# Fitting a helical minibinder to a β-sheet face

A lone tryptophan lies among the aromatic, aliphatic and polar side chains on a β-sheet of the target, S-adenosylmethionine decarboxylase proenzyme from Thermoprotei. A 90-residue minibinder is modelled against this face. All structures and binding outcomes described here come from computation, not experiment.

Target sequence: MAGGVGGRVVVGRHVYGNLYGCDSRVLRDEAALITIVKEAVKVANAMLLSIGSYRFGPGGGLTVFAVVAESHISIHTWPEHGFATVDVYTCGDHTDPKAAFDYIVSQLRPKRVEVFFGDRSMYGE

Starting binder: GLAELGPHSDEAKDIMQRGVDLVYDEGMSLEEARRRAYRELRRELGIAPQVAAFLANFAEMAARDVQARLMTKEDAHELIEAFIRSIRNQ

Predicted structure:
């Protein structure tokens, strides 16, 4: 039985958001996005296990994701709209998902950001 | 950890992709789809809670993007497959 907070089986923190008005060249640049995600993992105080990407859509959009110890960080881009979404999910009190989110924002330099916070905990079955 | 996923990777992929389909085709809410995927991963495959939650959260993110029409269902399915493949290659 999981002890502690309200009978939670999994404790998860999620910082995510929408980034508007980003530079389309950066949003199309797979190597740059991979570098940004790798550094975001370090900023989150997490351990990178693997990284992958998938290119979709006619505008050269990308998803870049990092697998970290039972967590993930993802950037999805739509370069033709200057738009990106960022998801930082982490487990463990030692991680800092907000710092990782803010780092990504600093690298993509959007004109406007919406940020949200989610509880991704699971209870029981 | 993530090593337990190896023998179940194809089934886990199918469960995650089904979550996307349920949101887009059936109008299931993102929260319902996430919780359903979690339970299926746990009950059908015996995957540990943290790993099951991790996979369900990724599938929910993909489903959210399809629901918002930011990507197609096919794109989301391929993204999930790429994600599972990256985990298998640990």
């Amino acid at each position: 039985m999981a002890g502690g907070v309200g009978g939670r089986v999994v404790v998860g923190r999620h910082v995510y958001g929408n980034l508007y008005g980003c530079d389309s060249r950066v949003l199309r640049d797979e190597a740059a996005l991979i570098t940004i995600v790798k550094e975001a993992v370090k900023v989150a105080n997490a351990m990178l296990l693997s990284i992958g990407s998938y290119r979709f859509g006619p505008g050269g959009g990308l998803t870049v994701f990092a697998v970290v110890a039972e967590s993930h960080i993802s950037i999805h881009t739509w370069p033709e709209h200057g738009f990106a979404t960022v998801d930082v999910y982490t487990c463990g009190d030692h991680t800092d998902p907000k710092a990782a989110f803010d780092y990504i924002v600093s690298q993509l330099r959007p004109k406007r950001v919406e940020v949200f916070f989610g509880d991704r905990s699971m209870y029981g079955e | 950890g993530l090593a337990e996923l190896g023998p179940h990777s194809d089934e886990a992929k199918d469960i995650m992709q089904r979550g996307v389909d349920l949101v887009y085709d059936e109008g299931m809410s993102l929260e319902e789809a996430r919780r359903r995927a979690y339970r299926e991963l746990r009950r059908e495959l015996g995957i540990a809670p943290q790993v099951a939650a991790f996979l369900a959260n990724f599938a929910e993110m993909a489903a959210r993007d399809v629901q918002a029409r930011l990507m197609t269902k096919e794109d989301a399915h391929e993204l999930i497959e790429a994600f599972i493949r990256s985990i298998r290659n640990q």

Binder helix 3 crosses target His72, His76 and Asp87, and the following loop meets the tryptophan, Trp78. Helix 4 covers target Tyr54, Phe65 and Val67, while helix 2 lies beside the target's C-terminal tail. Each step makes one swap in the incumbent, the best binder so far.

## The sheet and its margin

Step 1 is R64H, at a binder arginine that forms a salt bridge with target Asp87. The modelled interface deteriorates, and the starting design remains the incumbent. His64 finds no lasting partner, probably because histidine is too short and too seldom charged to replace arginine here.

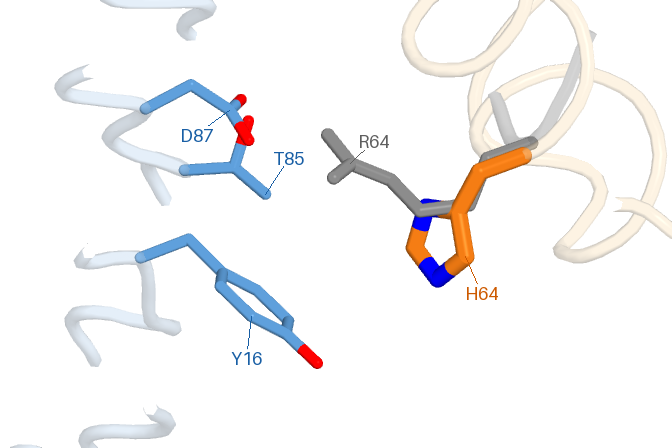
R64H beside target Tyr16, Thr85 and Asp87, with the old side chain gray, the new one orange and target residues blue. Each close-up shows one of several predicted models, with close polar atoms joined by dashes; only those that persist from model to model count as bonds in the text.

Step 2, L79S, changes a helix 4 leucine that rests against target Tyr54, Thr63 and Phe65. The modelled interface deteriorates sharply, and the swap is discarded. The variant cannot be placed reliably on the target, which suggests that a small polar serine leaves an important hydrophobic patch unfilled.

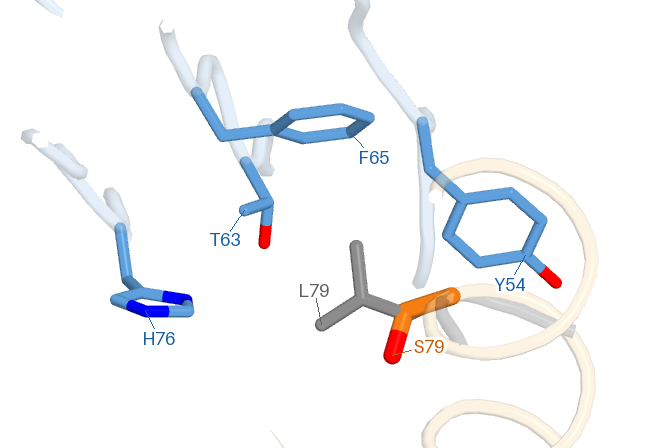
L79S laid onto the earlier design's pose, near target Tyr54, Thr63, Phe65 and His76.

In step 3, R43D reverses the charge of a binder residue paired with target Glu125. The modelled interface is essentially unchanged, so Arg43 stays. Asp43 makes no persistent contact; a salt bridge to the target's last, probably mobile, residue seems to be worth little.

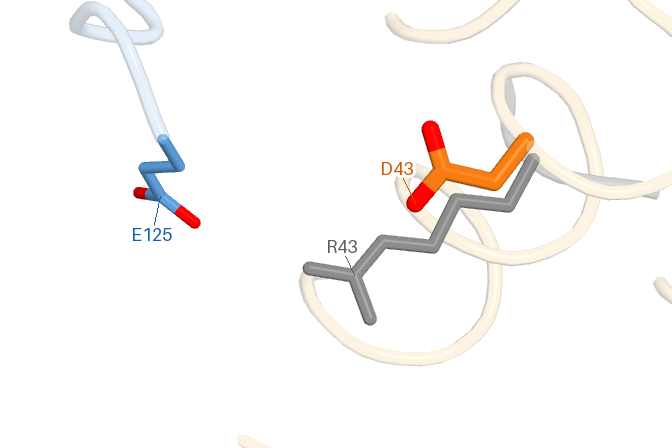
R43D next to target Glu125.

Step 4 is D65Y, at a helix 3 aspartate that only grazes target His76 and Trp78. The modelled interface improves, giving a new incumbent. Tyr65 lies against both rings and target Thr85, and forms hydrogen bonds to Thr85 and Asp87. Its ring and hydroxyl appear to suit this part aromatic, part polar patch, outweighing the lost salt bridge between binder Glu60 and target Arg120.

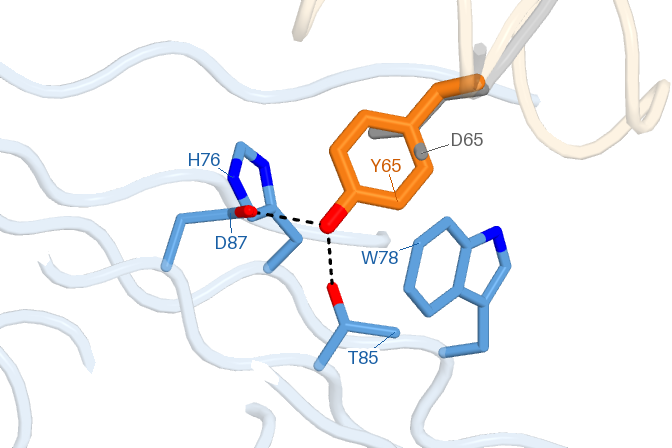
D65Y among target His76, Trp78, Thr85 and Asp87.

## Around the target's tail and beyond

In step 5, N57T replaces a binder asparagine that touches target Tyr89 and Arg120, with a backbone hydrogen bond to the tyrosine. Here the modelled interface deteriorates, and Asn57 is retained. Threonine still meets Tyr89 but loses that bond and the Arg120 contact. Its shorter reach and β-branching, which helices tolerate poorly, may both contribute.

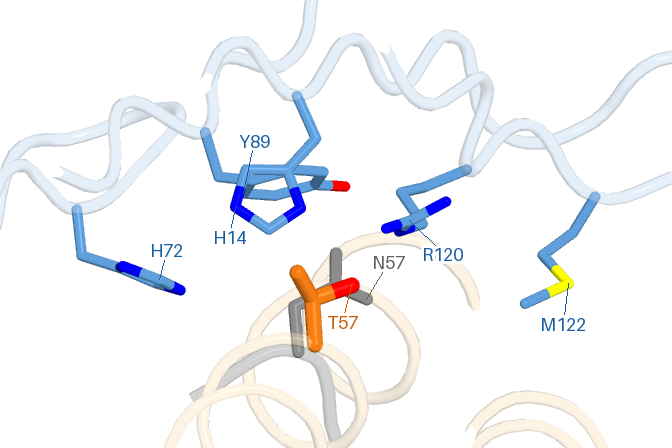
N57T with target Tyr89, Arg120 and their neighbors.

Step 6, R35Q, removes a positive charge from helix 2, where arginine brushes target Ser121 and Tyr123. The modelled interface holds level and the incumbent stands. Gln35 only skims target Ser121 and Met122, so neither side chain seems to contribute much.

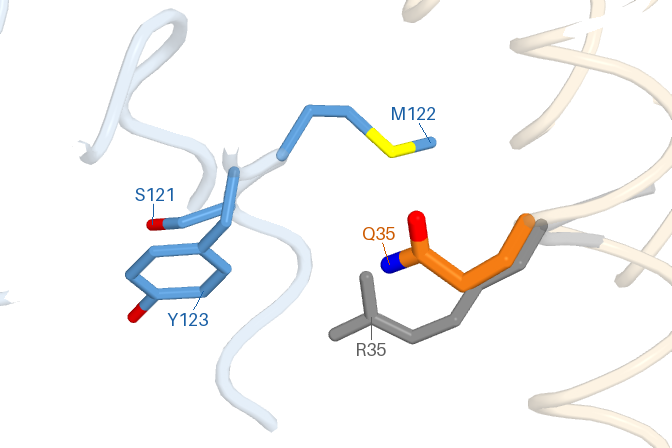
R35Q near target Ser121, Met122 and Tyr123.

Step 7 makes Q17D in binder helix 1, where glutamine has no regular contact with the target. No appreciable change follows, and the swap is dropped. Aspartate also lacks a partner, as expected this far from the interface.

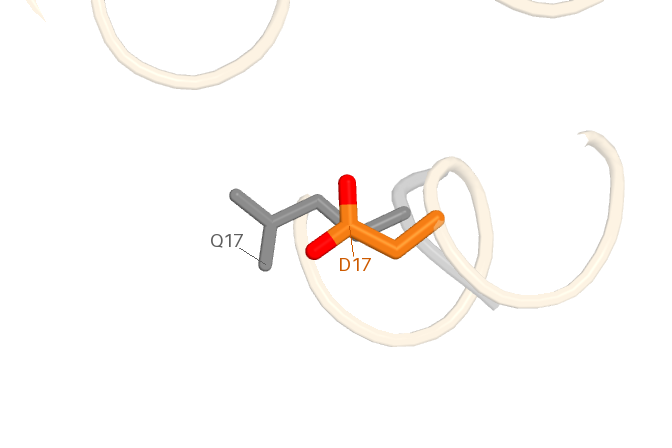
Q17D, with no target residue near enough to draw.

In step 8, Y38F removes the hydroxyl from a binder tyrosine lying against target Met122 and Glu125. The modelled interface stays much the same, and the incumbent keeps Tyr38. Phenylalanine preserves the Met122 contact, suggesting that the ring does the useful work.

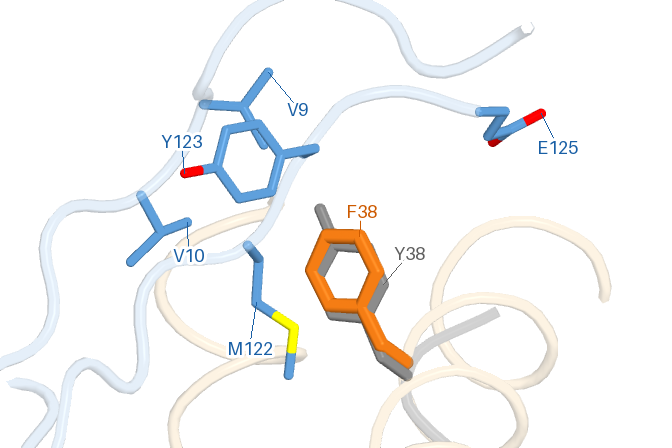
Y38F with target Val9, Val10, Met122, Tyr123 and Glu125.

## The His72 strand and its surroundings

Step 9, F54P, replaces a helix 3 phenylalanine that spans target Val67, Glu70, Ser71 and His72. The modelled interface improves, and this variant becomes the incumbent. Pro54 touches only Glu70, but other binder residues move in: Phe83 reaches target His72, while Leu2 meets target Val67 and forms a main-chain hydrogen bond with Ala69. Proline usually strains a helix, so the benefit probably comes from this repacking once the bulky ring is gone.

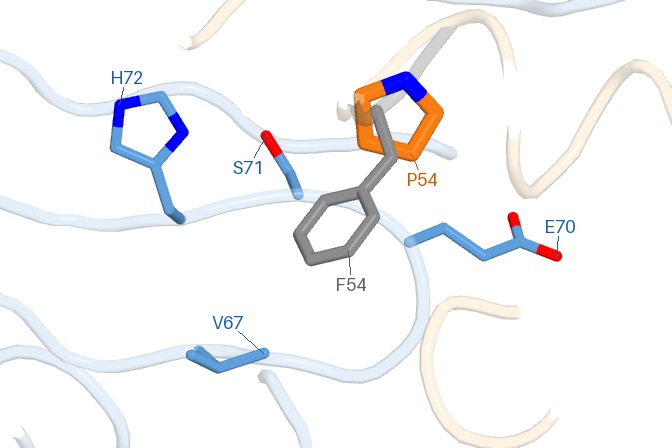
F54P facing target Val67, Glu70, Ser71 and His72.

Step 10 repeats Y38F, now in a binder whose Tyr38 contacts target Met122 alone. The modelled interface improves, and Phe38 is carried forward. The ring stays on Met122, binder Ala53 joins it there, and the backbone of binder Pro54 gains a hydrogen bond to target His72. Binder Arg34 also no longer holds its charge close to target Arg120. Since the same swap was neutral earlier, its value apparently depends on the arrangement that Pro54 creates.

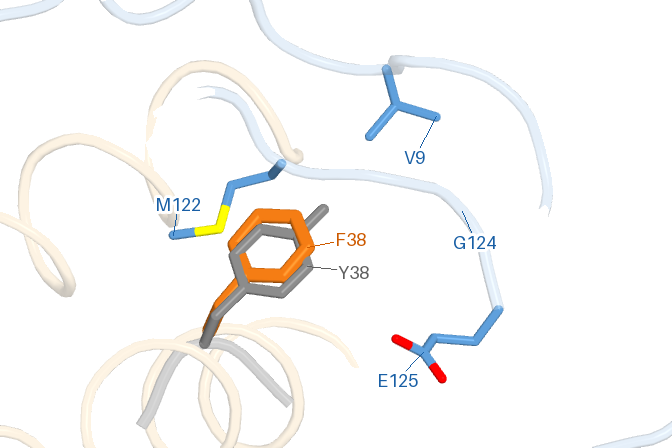
Y38F in the Pro54 binder, near target Val9, Met122 and Glu125.

In step 11, F58H changes the binder ring that sits against target His72. A large deterioration of the modelled interface rules it out. His58 still touches His72, but the backbone hydrogen bonds linking binder Leu2, Arg34 and Pro54 to the target disappear. A smaller, more polar ring may seat helix 3 differently, with effects well beyond its own position.

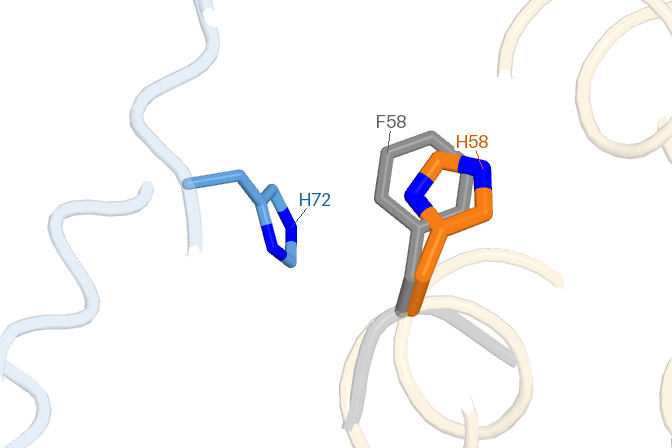
F58H against target His72.

## The flanks of the site

Step 12 is Q50K, at a binder glutamine touching target Glu70. The modelled interface neither gains nor loses, so Gln50 remains. Lysine keeps the contact without forming a salt bridge; opposite charges may offer little on an exposed loop.

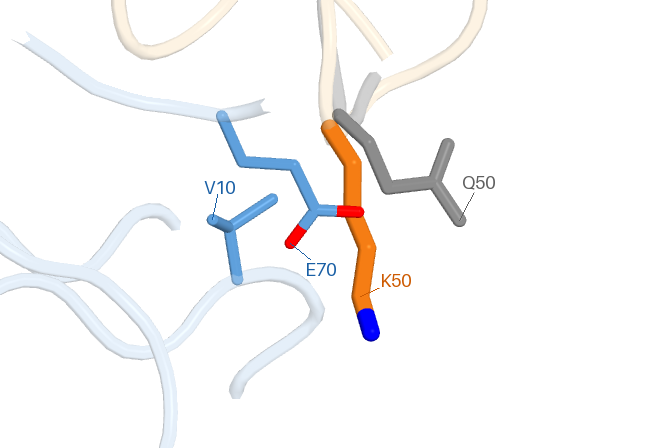
Q50K near target Val10 and Glu70.

Step 13, R39S, shortens a helix 2 arginine that just reaches target Glu125. The result is level with the incumbent and is not adopted. Serine loses that marginal contact, which was apparently dispensable.

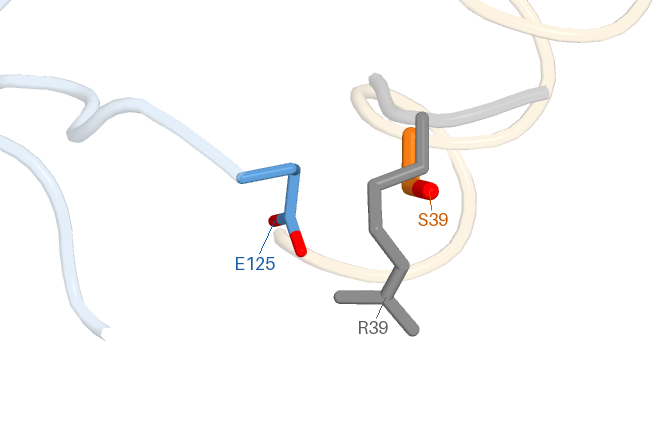
R39S beside target Glu125.

In step 14, R34Q replaces a binder arginine that lies along target Arg120 and Met122 and donates a hydrogen bond to the Arg120 backbone. The modelled interface deteriorates, so Arg34 stays. Glutamine keeps only the Met122 contact, and the backbone bonds from binder Leu2 and Pro54 are also lost. Arginine's reach probably matters more than the cost of lying near another positive residue.

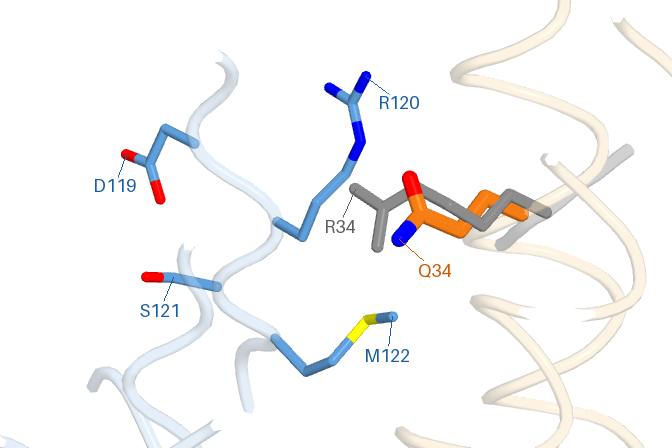
R34Q along target Asp119, Arg120, Ser121 and Met122.

Step 15, Q50Y, returns to the binder glutamine beside target Glu70. The modelled interface is about as good as before, leaving the incumbent in place. Tyr50 touches target Val10 and Cys91 as well as Glu70. The contacts do not explain why this extra packing earns nothing.

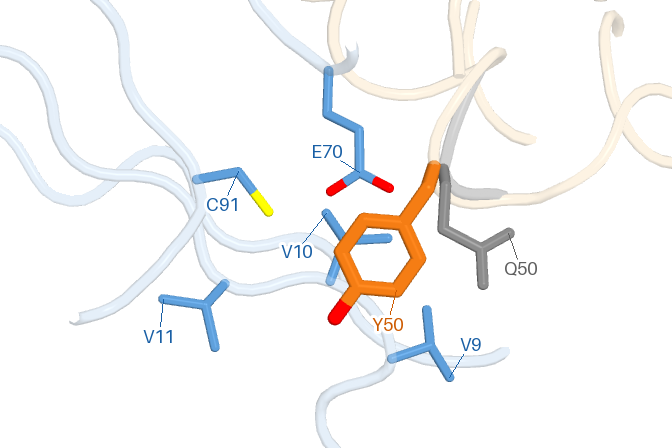
Q50Y with target Val10, Glu70, Cys91 and nearby residues.

## From Val67 across to the tail

Step 16 is I87H, at a helix 4 isoleucine resting on target Val67. The modelled interface deteriorates markedly, and the swap is rejected. His87 still meets Val67, but binder Leu2 shifts from that valine to target Leu49 and loses its bond to target Ala69. A polar ring seems to disrupt this aliphatic cluster.

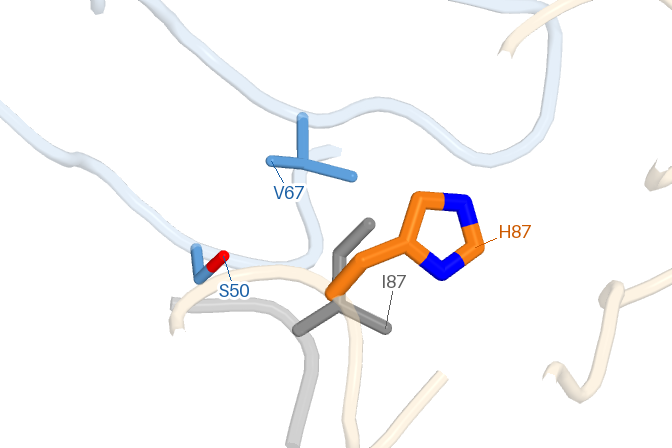
I87H near target Ser50 and Val67.

In step 17, R39K conserves the charge of the binder arginine that grazes target Glu125. Little changes in the modelled interface, and the incumbent holds. Lysine, like serine, makes no sustained contact, supporting the view that this position is peripheral.

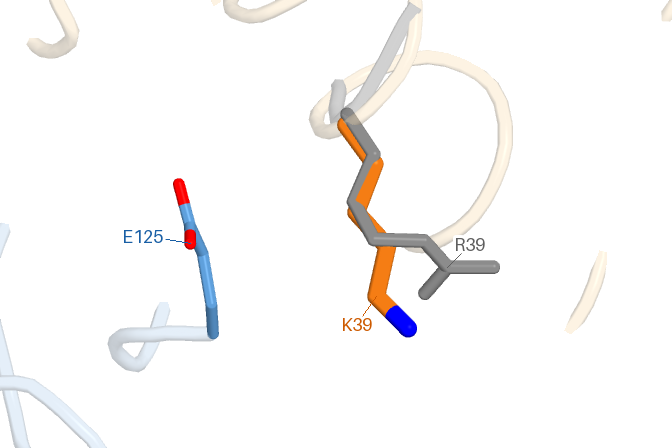
R39K beside target Glu125.

Step 18, F58L, puts an aliphatic side chain in place of the binder phenylalanine on target His72. The modelled interface deteriorates severely, and Phe58 is kept. Leucine maintains the contact, yet binder Tyr65 parts from target Trp78 and binder Asp75 from target Tyr54. Histidine is aromatic and leucine is hydrophobic, but neither suffices, so the position probably needs a large nonpolar ring.

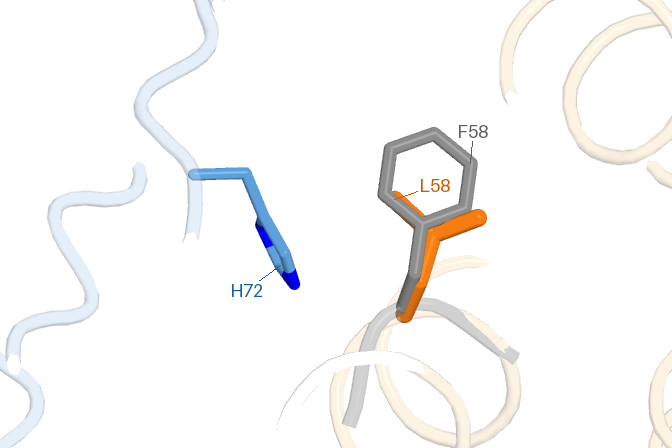
F58L against target His72.

## The interface as a whole

The best design carries Y38F/F54P/D65Y. Its interface is predicted with confidence and is far better, in the model, than that of the starting binder.

Final binder: GLAELGPHSDEAKDIMQRGVDLVYDEGMSLEEARRRAFRELRRELGIAPQVAAPLANFAEMAARYVQARLMTKEDAHELIEAFIRSIRNQ

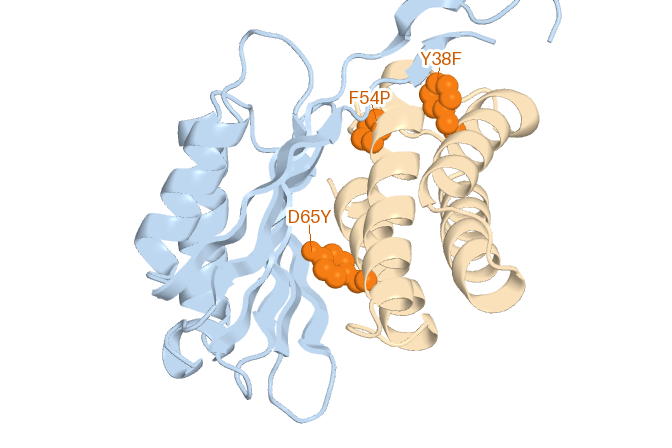
The final complex, with the target pale blue, the binder pale orange and the side chains that differ from the start as orange spheres.

The predictions favor a binder that covers the sheet with well-fitted nonpolar side chains: Leu79 over target Thr63 and Phe65, Ile87 on target Val67, and Phe58 against target His72. Around target Trp78 and Asp87 they favor a mix of packing and polar bonds, supplied by binder Tyr65 and the long, charged Arg64. Along the target's tail, binder Arg34 reaches the backbone, and Asn57 is preferred to threonine nearby. Binder Pro54 appears to make room for Leu2 and Phe83, and Phe38 on target Met122 helps only once that proline is present.

The swaps to avoid, on these predictions, are polar replacements at binder positions 79 and 87, smaller side chains at 58, and shorter, neutral ones at 34 and 64. Positions 17, 35, 39, 43 and 50 tolerate the swaps tried, but altering charge or adding bulk there brings no predicted gain in binding.